Our target is a YopX domain-containing protein from an unclassified member of the Caudoviricetes, the tailed phages.

Here is its sequence, which may be just one domain: MIFKDINNQEIKDGDIVKITDCKWNDYDVYEIKYRNDDFWVMAHGEIVDLLLNFSNKNRYDIEVLND

And here is our starting design, an 81-residue minibinder: MPVLLRVRLRDADGNSVSFFARGPPDLEEVAEEARYFILSRLRFDVDEAEVTITDGNTRLTITVTKRNGKIRIRFSARRLD

The predicted pose of the binder on its target:
Amino acid sequence: MIFKDINNQEIKDGDIVKITDCKWNDYDVYEIKYRNDDFWVMAHGEIVDLLLNFSNKNRYDIEVLND
Amino acid sequence: MPVLLRVRLRDADGNSVSFFARGPPDLEEVAEEARYFILSRLRFDVDEAEVTITDGNTRLTITVTKRNGKIRIRFSARRLD
Repeated sequence: MIFKDINNQEIKDGDIVKITDCKWNDYDVYEIKYRNDDFWVMAHGEIVDLLLNFSNKNRYDIEVLND
Repeated sequence: MPVLLRVRLRDADGNSVSFFARGPPDLEEVAEEARYFILSRLRFDVDEAEVTITDGNTRLTITVTKRNGKIRIRFSARRLD
């Protein structure tokens, strides 16, 4: 499965992403890991969630921050 | 491995705060402590809270709102695998 950020950039293993939660008006920066056929969102060395679970575009904006 | 929490609180004026926290490696215990923490804050200055708790395999979400003195609590859980 291919995921794209707010700028239509493909999200890849090792990417650093900013995920904004529009419900709470906050954001955090996460690392993306591809493992076991899924993309994972990582924070502070821990798994936060599947990347799939941030795909609600009415709530979450994902921006790749590489470069 | 301790569990990871994301805590979000919103007051009556619409101001919000969020932060990460860690808990002991007992998902049920952390969820109960989070519920108690949220309820204590709803008595004073908080009108809405959302706490997500994960141990890497399961994600729990606690959503709480207070409107007109009425408290609504919603729990959900899902597997991360």

The site lies mostly on the target's strands and loops. It offers the acids D21, D26, D28, E46 and D49, the bases K23 and R59, and ring or nonpolar surfaces at W24, Y30, W40, A43, H44 and V48. Every structure and binding effect I describe is computed, not measured. A script picks the changes, and each mutant is compared with its parent, the best design so far.

We begin with F20T and E50P, and the predicted interaction loses strength against the parent. The binder's F20, on strand 2, rests against the target's Y30, A43 and H44, while its E50, on strand 3, pairs with the target's K23 and R59. Threonine covers less surface, and proline removes a charge and suits strands poorly. The mutant has no reliable placement, so either could be responsible.

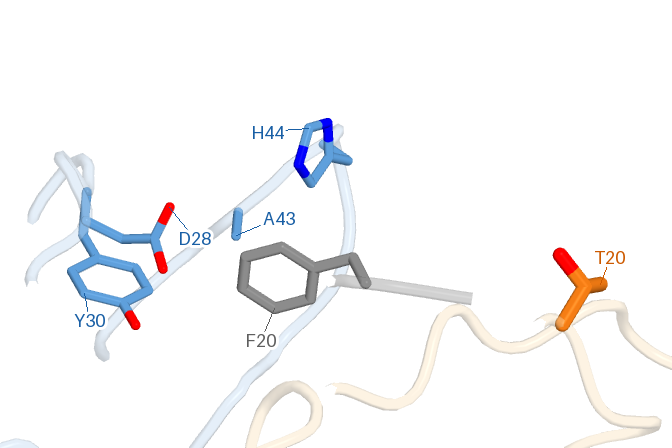
F20T overlaid on the parent's pose near target D28, Y30, A43 and H44, with the old side chain gray, the new one orange and the target's residues blue. Each close-up shows one of several predicted models, with close polar atoms joined by dashes; the text counts only contacts that most of the models share.

With R10L and A49L, predicted binding deteriorates. The binder's R10, on strand 1, hydrogen-bonds to the backbone of target K23 and lies against W24, which the binder's A49 only grazes. A leucine side chain cannot make that bond, a plausible cost, though the new complex is too uncertain to check.

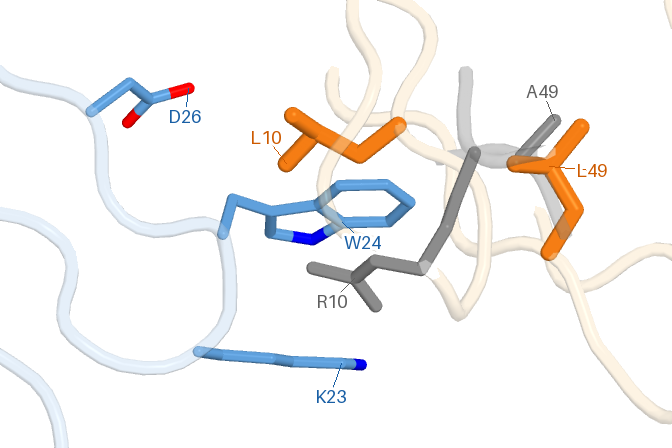
R10L and A49L overlaid on the parent's pose beside target K23, W24 and D26.

The bottom line on P2R, R8K and F20W is improved binding, as predicted against the parent. Binder position 2 makes no lasting contact either way. K8 retains arginine's salt bridges to target D21 and D26. W20 keeps phenylalanine's neighbors and adds a hydrogen bond to target D28, so indole may suit this patch by offering both a broad face and a donor. Elsewhere, binder E48 gains a salt bridge to target K23, while binder R6 loses its bond to Y30 and binder L80 leaves D49. We cannot divide the credit, and all three changes go forward.

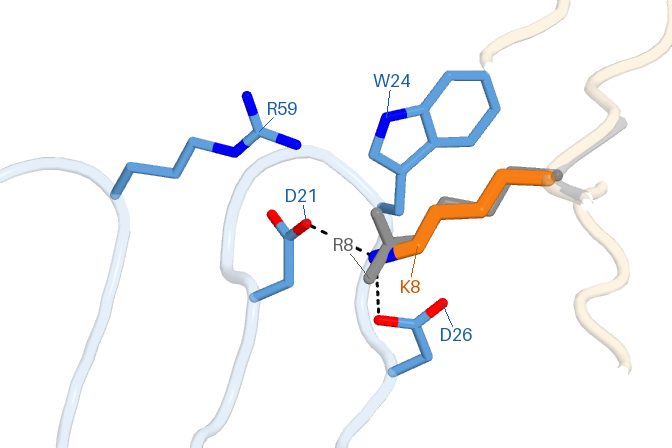
R8K with target D21, W24, D26 and R59.

The model suggests that L9H and R10K leave affinity far lower than before, and it cannot settle on a pose. On the binder's first strand, L9 only brushes target W24. Lysine preserves the charge at position 10, but perhaps lacks arginine's reach to the target's K23 backbone. Histidine might also unsettle the strand.

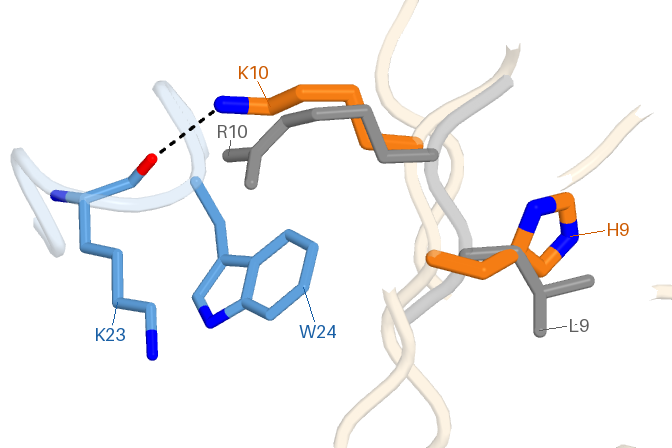
R10K and L9H beside target K23 and W24.

Introduced into the parent, M1Q and R6K produce a large predicted loss. The binder's M1 has no steady partner, whereas its R6 forms salt bridges with target D26 and D28. Lysine is still positive, and without a dependable pose the contacts do not explain this result.

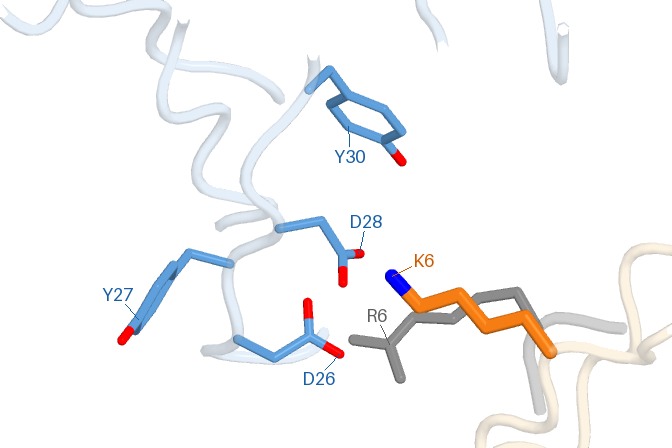
R6K overlaid on the parent's pose near target D26, D28 and Y30.

Taken together, L4W, R10M and A49F appear in the model to disfavor binding strongly. The binder's L4 sits against target H44 and E46, and its A49 at the edge of W24. Large rings could crowd both places, and methionine gives up R10's bond to the target backbone. With the docking unresolved, these remain guesses.

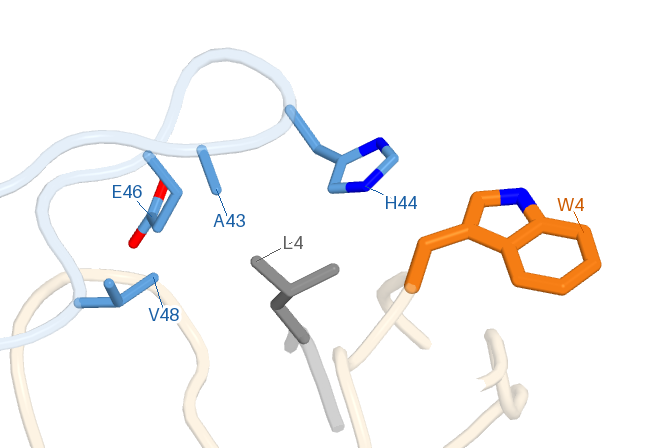
L4W overlaid on the parent's pose near target A43, H44, E46 and V48.

The M1W and R22H mutant makes a much weaker predicted interaction and finds no convincing pose. The binder's R22, on strand 2, donates a hydrogen bond to the backbone of target H44. Histidine may be too short for that, though we cannot rule out an effect of the tryptophan at the binder's free end.

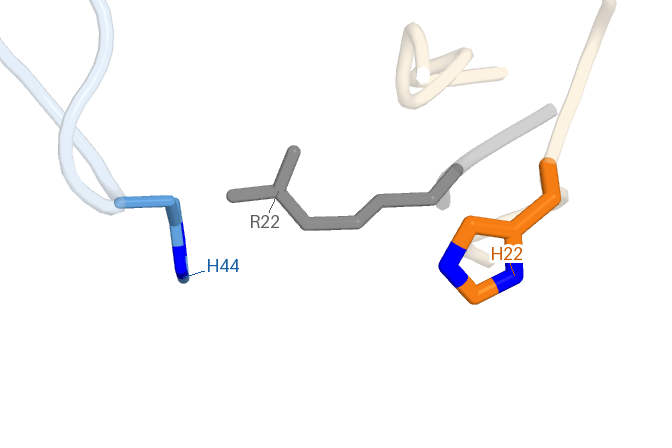
R22H overlaid on the parent's pose beside target H44.

For T54K and L80H, computed binding deteriorates sharply. The binder's T54, on strand 3, touches target V48, and its loop residue L80 leans on W40. Both partners are hydrophobic, so charged or more polar replacements may suit them badly, but there is no trustworthy structure to inspect.

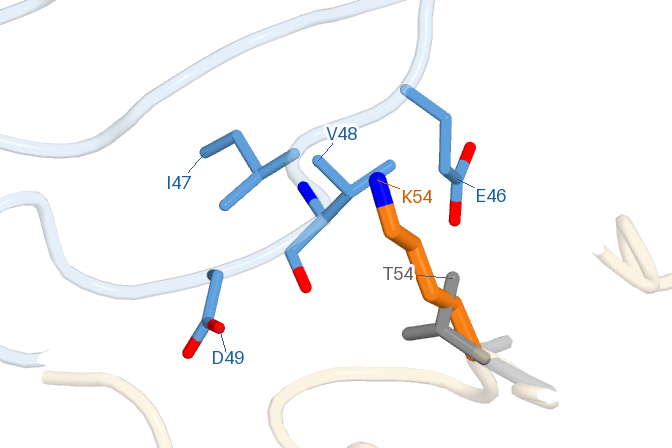
T54K overlaid on the parent's pose near target E46, I47, V48 and D49.

For L9F and W20T, the predicted bottom line is much poorer binding, with the placement uncertain. Binder L9 has only marginal contact, but W20 spans target D28, Y30, A43 and H44. Threonine has now appeared here in two weaker mutants, suggesting that the patch needs a ring, although it never comes alone.

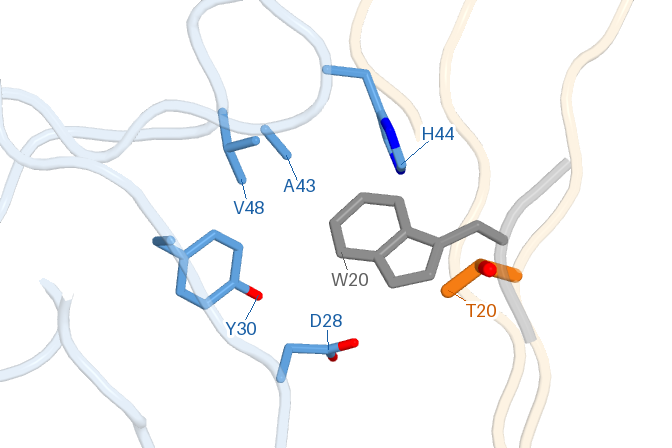
W20T with target D28, Y30, A43, H44 and V48.

The model suggests that R6K and Y36R raise affinity above the parent's. The binder's K6 keeps the salt bridges to target D26 and D28, while position 36, on its first helix, stays out of steady contact. Binder S16 even loses a bond to the target's W24 backbone, so the contacts do not explain the gain. Lysine at 6 is evidently acceptable here, and its earlier result may reflect the pairing with M1Q. Both changes are kept.

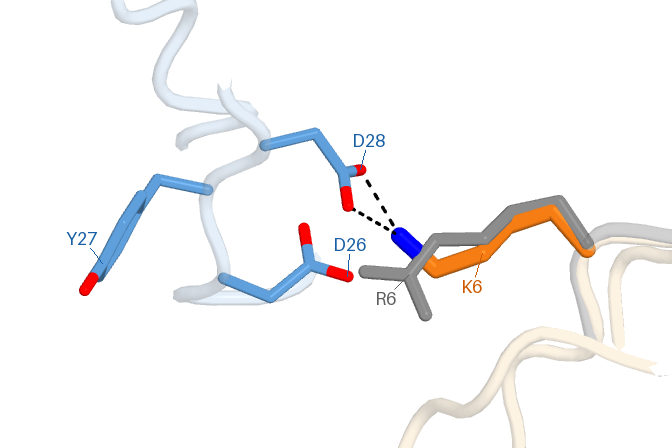
R6K with target D26, Y27 and D28.

Putting M1H, K8M and L80Y into this parent produces a steep predicted loss and no credible pose. Methionine at binder position 8 cannot form lysine's salt bridges with target D21 and D26, which seems the likeliest cost. But tyrosine also alters the side chain facing target W40, and the binder's first residue changes too.

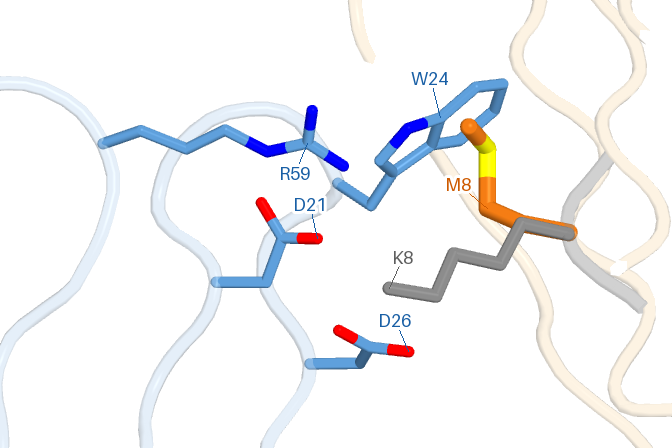
K8M overlaid on the parent's pose near target D21, W24, D26 and R59.

As a pair, M1S and T54I appear to favor binding in the prediction. Binder position 1 remains without a partner. T54 only skims target I47 and V48 in this parent, whereas I54 nestles against V48. Isoleucine keeps the branched shape that suits a strand and offers more hydrocarbon, a reasonable explanation, though not an isolated one. Both changes are carried forward.

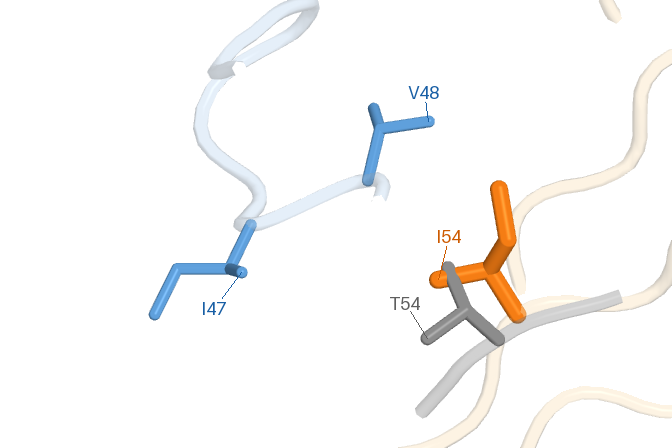
T54I beside target I47 and V48.

With L9F and E48D, the modelled interaction loses a great deal of strength. The binder's F9 just grazes target W24, as leucine does. Its D48 still touches W24 but loses the salt bridge to K23, presumably because aspartate is a carbon shorter. Binder S16 regains its backbone bond, apparently without compensating. Phenylalanine at 9 may share the blame, since it also occurs in an earlier weak mutant.

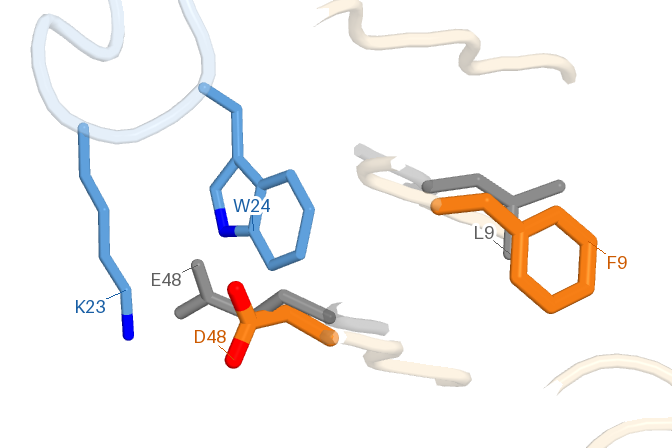
E48D and L9F beside target K23 and W24.

Next come E29A and R41E, and expected binding deteriorates. Both lie on the binder's first helix, with no steady target contact before or after, so the contacts offer no explanation.

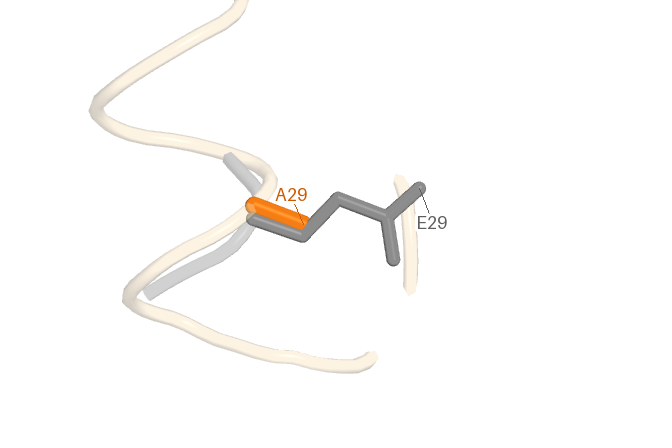
E29A, with no target residue close enough to be drawn.

The computed verdict on R2K and E50Q is far poorer binding. Binder position 2 stays off the interface. Q50 still lies against target W24 and escapes the like charge of D21, but gives up the salt bridge to target R59. That pairing may be worth more than the repulsion costs.

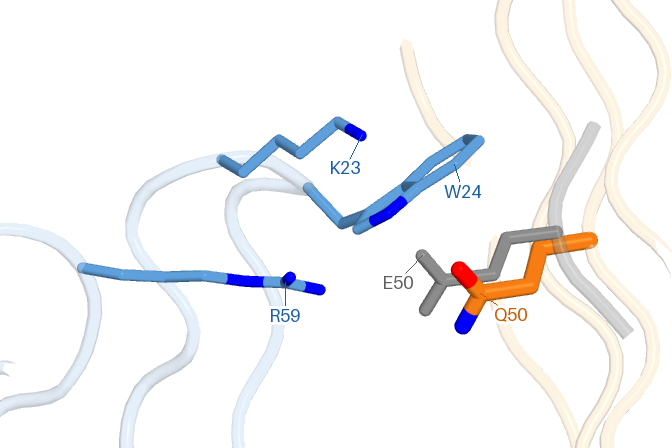
E50Q with target K23, W24 and R59.

The model suggests that G23A, R41E and K70V leave affinity lower than the parent's. None of these binder positions holds a target contact, before or after. R41E recurs, and making the binder more negative could be unhelpful against an acidic target, but that is only inference.

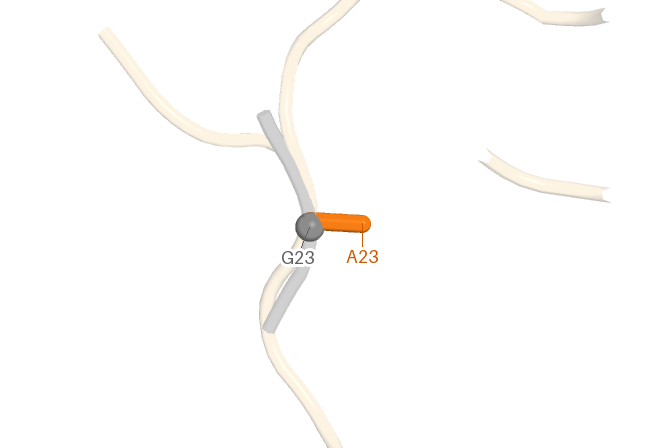
G23A, with no target residue close enough to be drawn.

The best design overall is therefore the M1S and T54I mutant, which also carries P2R, R6K, R8K, F20W and Y36R. It is predicted to bind far better than the start, through a confidently modelled interface.

Its sequence is: SRVLLKVKLRDADGNSVSFWARGPPDLEEVAEEARRFILSRLRFDVDEAEVTIIDGNTRLTITVTKRNGKIRIRFSARRLD

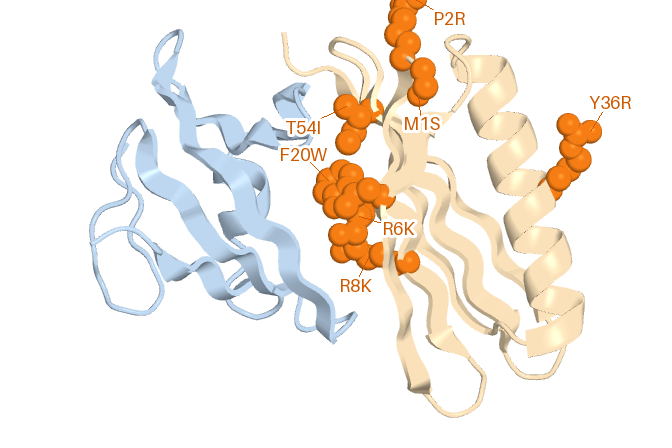
The final complex, with the target pale blue, the binder pale orange and side chains that differ from the start as orange spheres.

So what does this target want? The predictions favor positive side chains at binder positions 6 and 8, facing the target's D21, D26 and D28, and lysine serves at both. They favor a large aromatic at 20, with tryptophan covering target Y30 and H44 while bonding to D28. Arginines at binder positions 10 and 22 reach the target's backbone, and glutamates at 48 and 50 flank its W24 while pairing with its K23 and R59. Hydrophobic side chains complete the interface, with the binder's I54 on target V48 and its L80 on W40.

The same predictions argue against shrinking binder position 20, replacing those arginines, removing the charge at 8, shortening or neutralizing those glutamates, adding bulk at 4, 9 or 49, and making 54 or 80 more polar. Every mutant combines changes, so treat each of these as a lead to test on its own.